The target is a PF07007 family protein from Pseudomonadota: MKKVLFFSVALMGTAFCYAQENAAHNKDVCPKSMLENIEEVDYDCLDILDGRLEKEVDEQYKILYQRVKNKDTALHGLPASYFNKVRKTWGEYKEQLCSDPTNDTDLKSAADWYILKCSIEQSQAHLKALKRF

The starting nanobody, numbered sequentially along the chain, is: QVQLVESGGGLVQPGGSLRLSCAASGFTISHSDMTWVRQAPGKGPEWIATISISGDTYYDDSTKGRFTISRDNAKNTLYLQMTSLKPEDTALYYCAKSYGSLDPDDLDQVSYRGPGTQVTVSS

Predicted complex (target, then binder):
Amino acid sequence: MKKVLFFSVALMGTAFCYAQENAAHNKDVCPKSMLENIEEVDYDCLDILDGRLEKEVDEQYKILYQRVKNKDTALHGLPASYFNKVRKTWGEYKEQLCSDPTNDTDLKSAADWYILKCSIEQSQAHLKALKRF
Amino acid sequence: QVQLVESGGGLVQPGGSLRLSCAASGFTISHSDMTWVRQAPGKGPEWIATISISGDTYYDDSTKGRFTISRDNAKNTLYLQMTSLKPEDTALYYCAKSYGSLDPDDLDQVSYRGPGTQVTVSS
């Protein structure tokens, strides 16, 4: 078996990345009820969804960062560090918001659900905001 | 609770090799950027390597070619394979979870770090 050299696949442009993100988003593996009802939760499913959304957000930031560096007309007034700072601030916000509020081992399964639900919902909302650039 | 626990440090002769491990719990390592940082006595933290969510790897120039970052998602564990170790590699090595890899050497993006494992390279 030939080894495939690992190379990062550079995102080609906003249109291609947006189309790829929409296609991946349309393949959601988790029923919406898992975010609404802890008794229906499949934690492996939520973990996969959370990871997919984190990757989509990361990819969108890389696109926006490159557009600023390329002095895209819509973004030409932004400093090079703009999206670094937005990402840091959002990351700090999400991490604080989606923390285990109880630190109680008797509530661990509910805390795990809250953390995943919070992270997924925050990532979904943030991705929509990022795509408006 | 996010926890990161490093292991695999120790005393090694110049030219030797070590593999550092970082066991993660409370989050899935493939859902965030993971970074190795070192700090020698009396010096500030030095970025070593980052593996991004998508699996891209980035290295500091001084260790590039000698150190390799990798992860095992099934074990939720990050690794740093170190070879051709030099006395100047002596430091506390710790792993860190970060918010992103737009600038992979940006330590302001670190959200959590472990306590570290000591690496001492001495004759």

All structures and binding effects here are computed rather than measured, and may be mistaken.

The first candidate is G100Q, at a CDR3 glycine that only grazes the target's R87. Against the starting design, our initial baseline, it is predicted to bind far more weakly. It has no reliable pose, so contacts cannot tell us why.

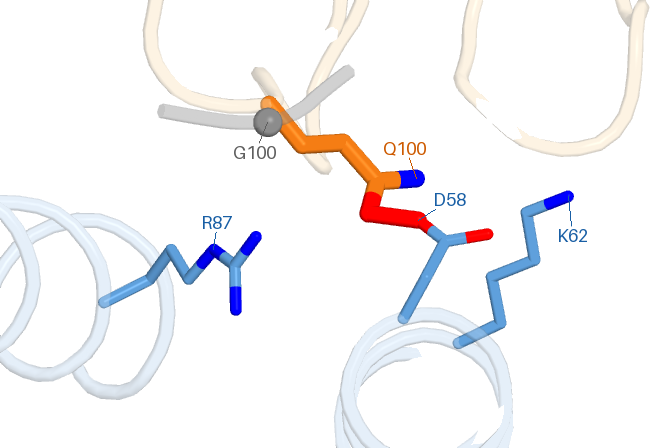
G100Q near target D58, K62 and R87, with the old side chain gray, the new one orange and target residues blue. In every panel, a dashed line is a polar contact in that particular model; only those that persist from model to model count as bonds in the text.

S54F replaces a CDR2 serine that brushes the target's K55 and K62. In short, better binding is expected. The phenylalanine lies against target K55, D58 and E59, probably covering the aliphatic parts of these charged side chains as serine could not. Elsewhere, binder Y99 gains packing against target R87 and a hydrogen bond to the G91 backbone. S54F joins the baseline.

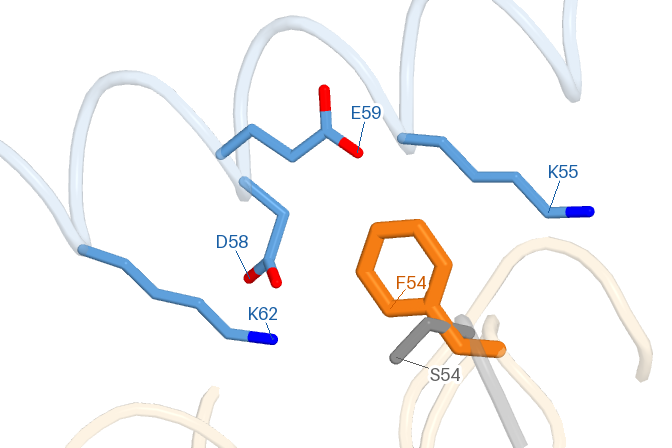
S54F beside target K55, D58, E59 and K62.

G100Y puts an aromatic ring on the glycine next to target R87. Predicted binding goes down sharply. The complex cannot be placed with confidence, leaving the cause open, and the glycine stays.

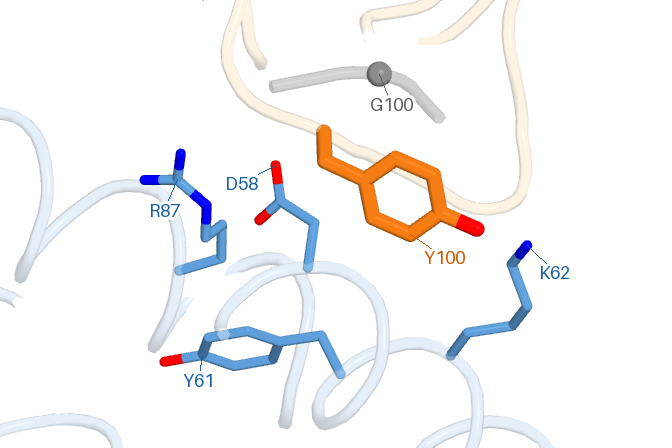
G100Y with target D58, Y61, K62 and R87.

L102V/Y112L changes two CDR3 residues: the leucine rests on target Y61, K62, Y65 and N84, and the tyrosine on E95. Modelled affinity worsens greatly. V102 reaches only target Y65, L112 makes no lasting contact, and binder H31 lets go of target D50. Lost packing is a plausible cause, though I cannot divide the blame between the mutations.

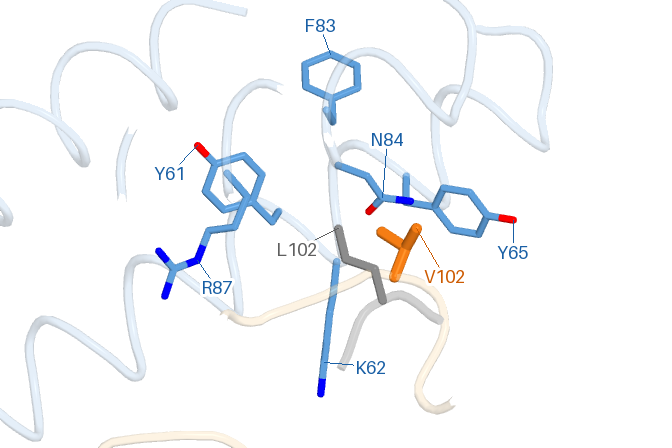
L102V among target Y61, K62, Y65, F83, N84 and R87.

G100I tries a branched hydrophobic residue where glycine skims target R87. Compared with the baseline, this variant is predicted to bind much more weakly. No dependable pose emerges. The loop may resist β-branching here, but that is conjecture.

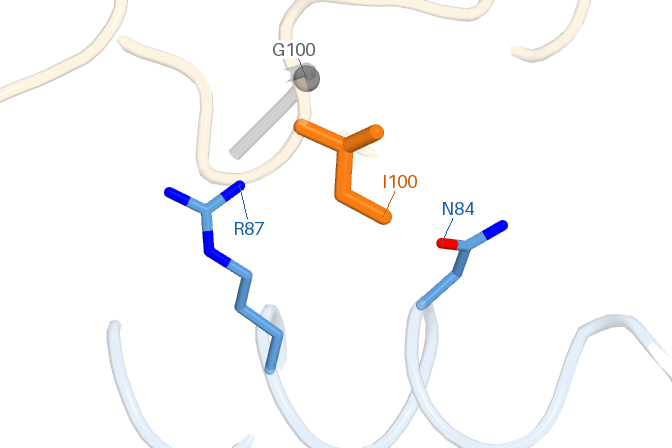
G100I overlaid on the earlier pose, near target N84 and R87.

S111G removes a CDR3 side chain that touches and hydrogen-bonds to target E92. The prediction comes down to far worse binding. The pose is uncertain; losing the hydroxyl and loosening the backbone could both contribute.

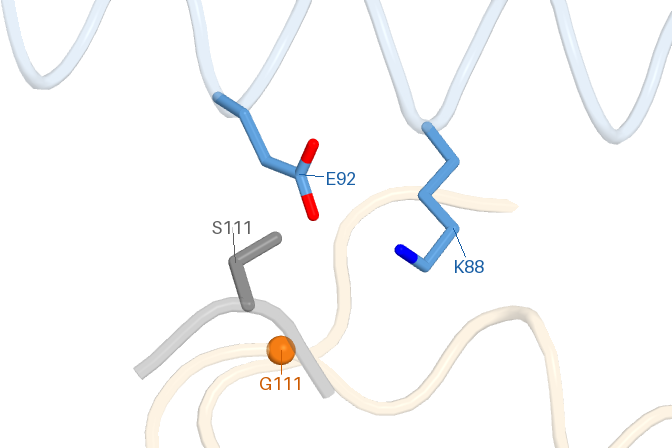
S111G near target K88 and E92.

G100Y/Q109M revisits the glycine beside target R87 and also replaces a CDR3 glutamine lying against target N84. Computed binding goes up. Y100 settles against target D58, Y61, K62 and Y65, while M109 spans N84, R87 and K88. Binder Y99 gains hydrogen bonds to target E95 and the E92 backbone, although binder H31 loses target D50. Since G100Y alone fared badly, the methionine seems to let the loop seat the ring, perhaps by packing along the arginine and lysine stems. Both mutations join S54F in the baseline.

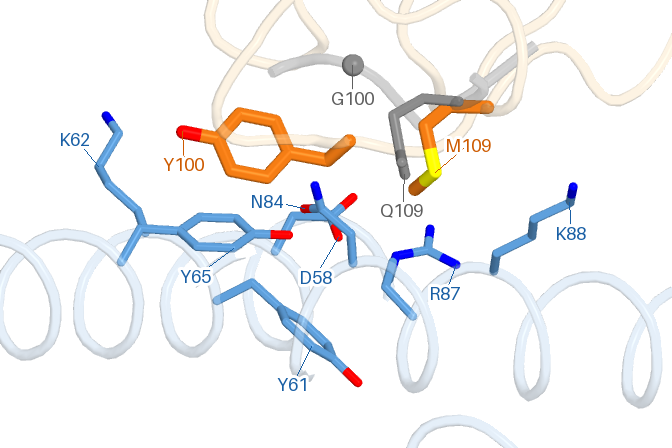
G100Y/Q109M with target D58, Y61, K62, Y65, N84, R87 and K88.

S111Y enlarges a serine that now makes only glancing contact with target E95. Predicted affinity falls steeply, and there is no trustworthy pose to inspect. With glycine also disfavored, I suspect this position suits a small polar side chain.

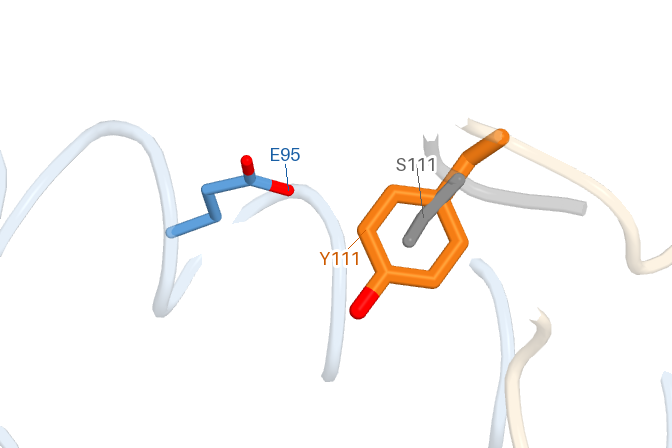
S111Y beside target E95.

M109S shortens the methionine that lies across target N84, R87 and K88. Relative to the baseline, modelled binding is much weaker. The serine has no steady hold on the target, and new hydrogen bonds from binder S101 and the L102 backbone to target N84 apparently do not compensate. This argues that methionine's nonpolar reach matters.

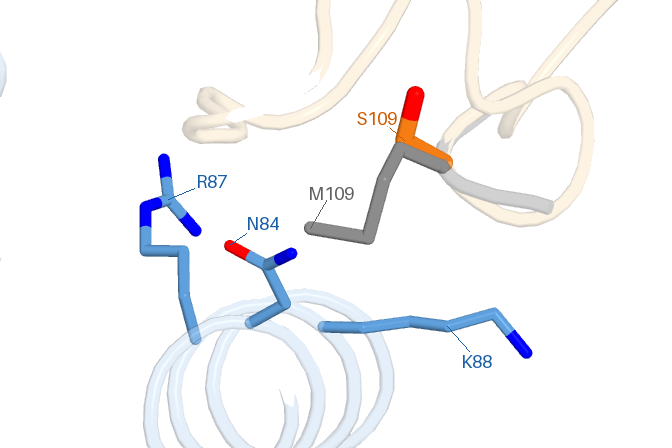
M109S with target N84, R87 and K88.

K97N replaces the CDR3 lysine that forms a salt bridge with target E95. Put briefly, much worse binding is expected. The model settles on no convincing arrangement, but a shorter, neutral asparagine cannot preserve the charge pair, which is the likely cost.

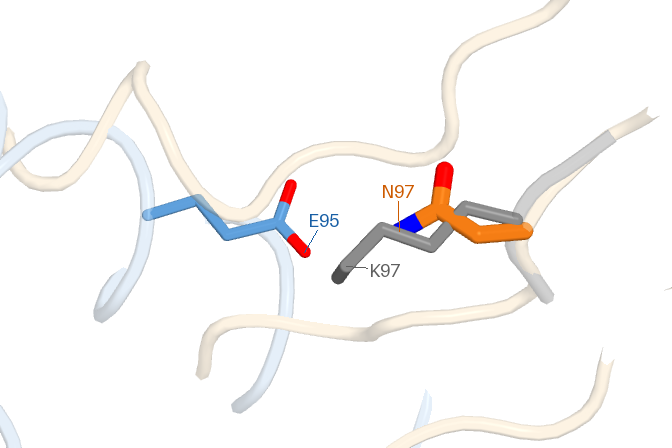
K97N overlaid on the earlier pose, beside target E95.

Y99F removes the hydroxyl from a CDR3 tyrosine that lies along target R87, K88, G91, E92 and E95, hydrogen-bonding to E95 and the E92 backbone. Predicted binding rises. The ring keeps the same neighbors, and binder S111 now hydrogen-bonds to target E95, while M109 loses its contact with target N84. Ring packing seems to be what counts; the hydroxyl's bonds may not have repaid the cost of taking it out of water. Y99F is carried into the baseline.

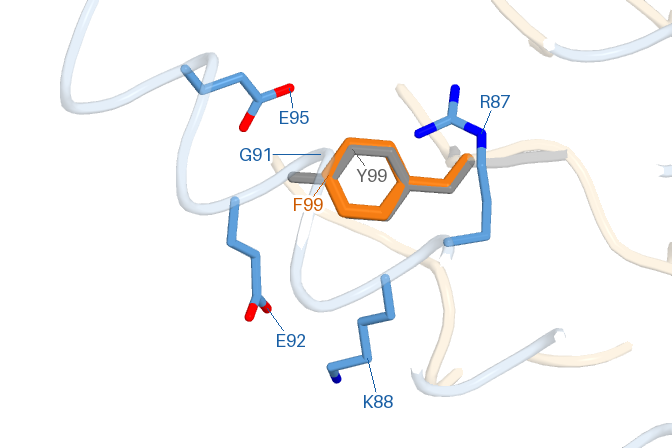
Y99F against target R87, K88, G91, E92 and E95.

I53Y/D106T alters a CDR2 isoleucine resting on target E54 and K55, and a CDR3 aspartate just within reach of target N84. Computed affinity worsens considerably. With no reliable pose and neither mutation tested alone, the cause is unresolved.

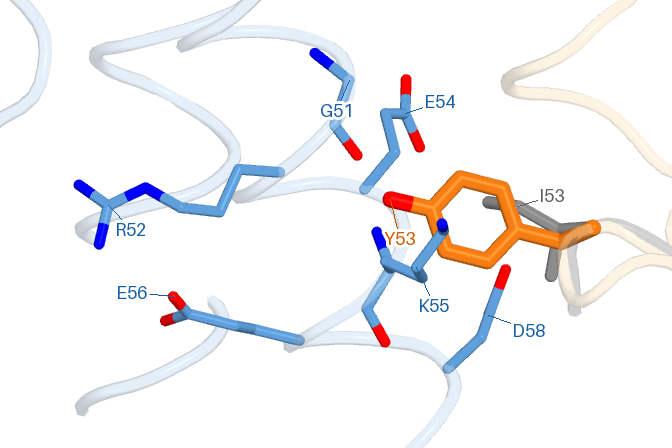
I53Y overlaid on the earlier pose, with target G51, R52, E54, K55, E56 and D58.

Y100N swaps the ring that meets target D58, Y61, K62 and Y65 for a small amide. Set against the baseline, it is expected to bind far less tightly. N100 keeps only target D58, and binder D33 now sits close to that same aspartate. Lost aromatic packing, perhaps compounded by charge repulsion, would account for this.

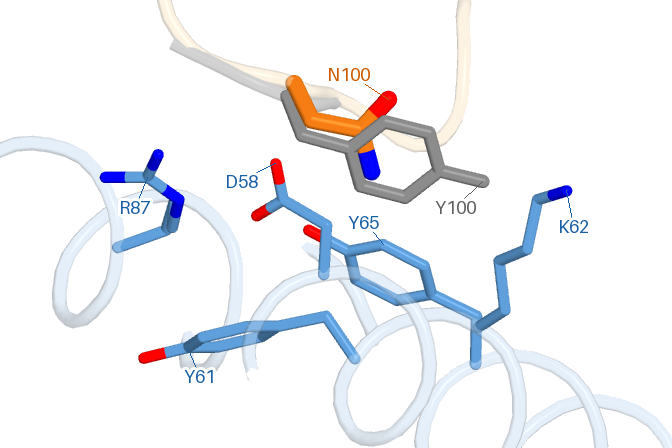
Y100N with target D58, Y61, K62, Y65 and R87.

F99W/S101D enlarges the ring lying on target R87, K88, G91, E92 and E95, and puts a charge where a CDR3 serine lightly touches target Y65 and N84. The upshot is far worse predicted binding. The pose is too uncertain to distinguish an oversized indole from a poorly placed carboxylate.

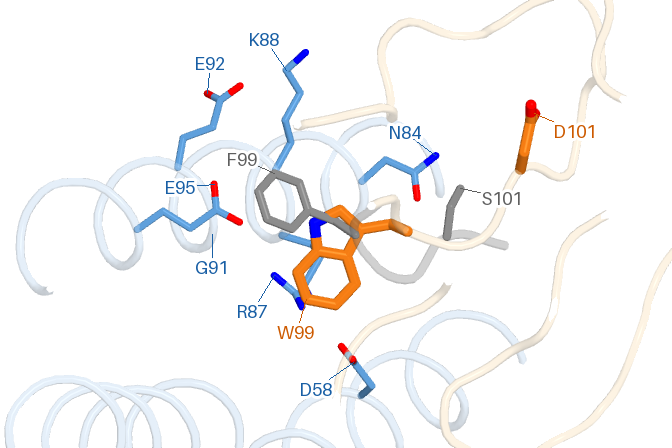
F99W/S101D overlaid on the earlier pose, with target D58, N84, R87, K88, G91, E92 and E95.

Y100V substitutes a compact hydrophobic residue for the tyrosine against target D58, Y61, K62 and Y65. Modelled binding drops a long way, with no credible pose. As with isoleucine earlier, hydrophobicity alone appears insufficient here.

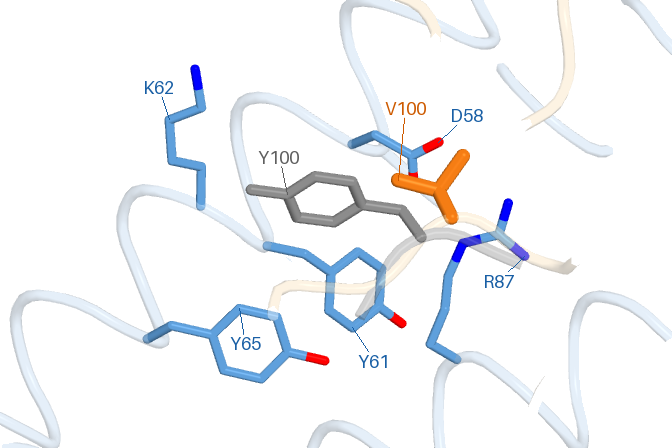
Y100V overlaid on the earlier pose, with target D58, Y61, K62, Y65 and R87.

Y100G takes the ring off that same target patch and restores the original glycine. Affinity is predicted to suffer heavily. G100 only skims target D58 and R87, and binder F54 loses target K62. Because M109 is still present, this suggests that the tyrosine makes a substantial contribution of its own to the pair.

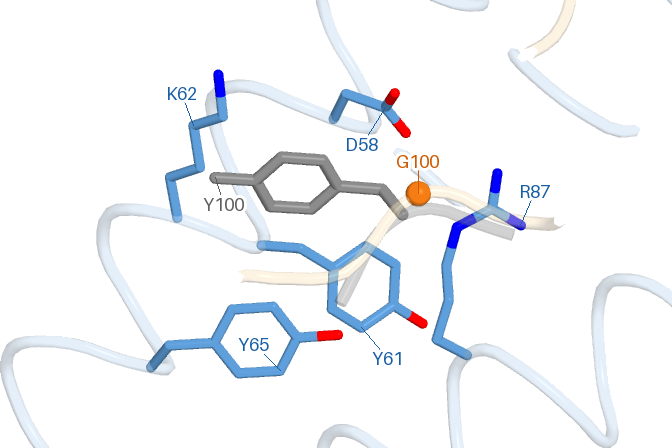
Y100G with target D58, Y61, K62, Y65 and R87.

The best design overall is S54F/Y99F/G100Y/Q109M, predicted to bind far better than the start: QVQLVESGGGLVQPGGSLRLSCAASGFTISHSDMTWVRQAPGKGPEWIATISIFGDTYYDDSTKGRFTISRDNAKNTLYLQMTSLKPEDTALYYCAKSFYSLDPDDLDMVSYRGPGTQVTVSS

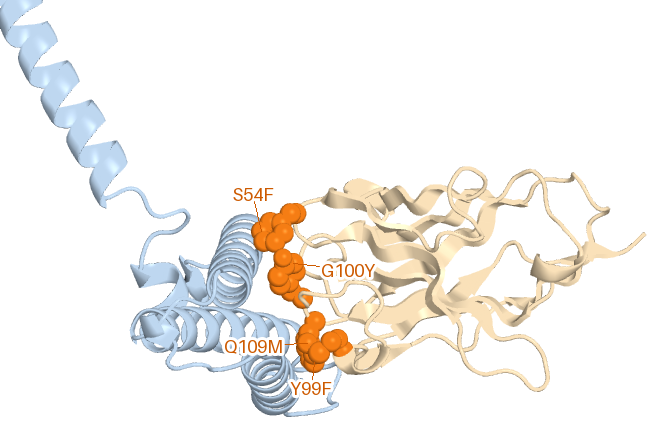
The whole final complex, with the target pale blue, the binder pale orange and the S54F/Y99F/G100Y/Q109M side chains as orange spheres.

The predictions favor a binder that lays aromatic and long nonpolar side chains across this target's charged helices. Phenylalanine at binder position 54 covers target K55, D58, E59 and K62. Phenylalanine at 99, preferred over tyrosine, lies along the target helix from R87 to E95. Tyrosine at 100 covers target D58, Y61, K62 and Y65, but is favored only in company with methionine at 109, which rests on target R87 and K88.

Around that packing, the modelled interface keeps polar anchors: binder K97 and S111 engage target E95, T28 hydrogen-bonds to target D47, and the D108 backbone to target K88. Binder H31, I53, L102 and Y112 add further packing. The predictions argue against removing the charge at 97, shortening 109 to serine, putting glycine or tyrosine at 111, or using amide or β-branched residues at 100. They also disfavor L102V/Y112L, I53Y/D106T and F99W/S101D, though only as pairs, since those mutations are never tested separately.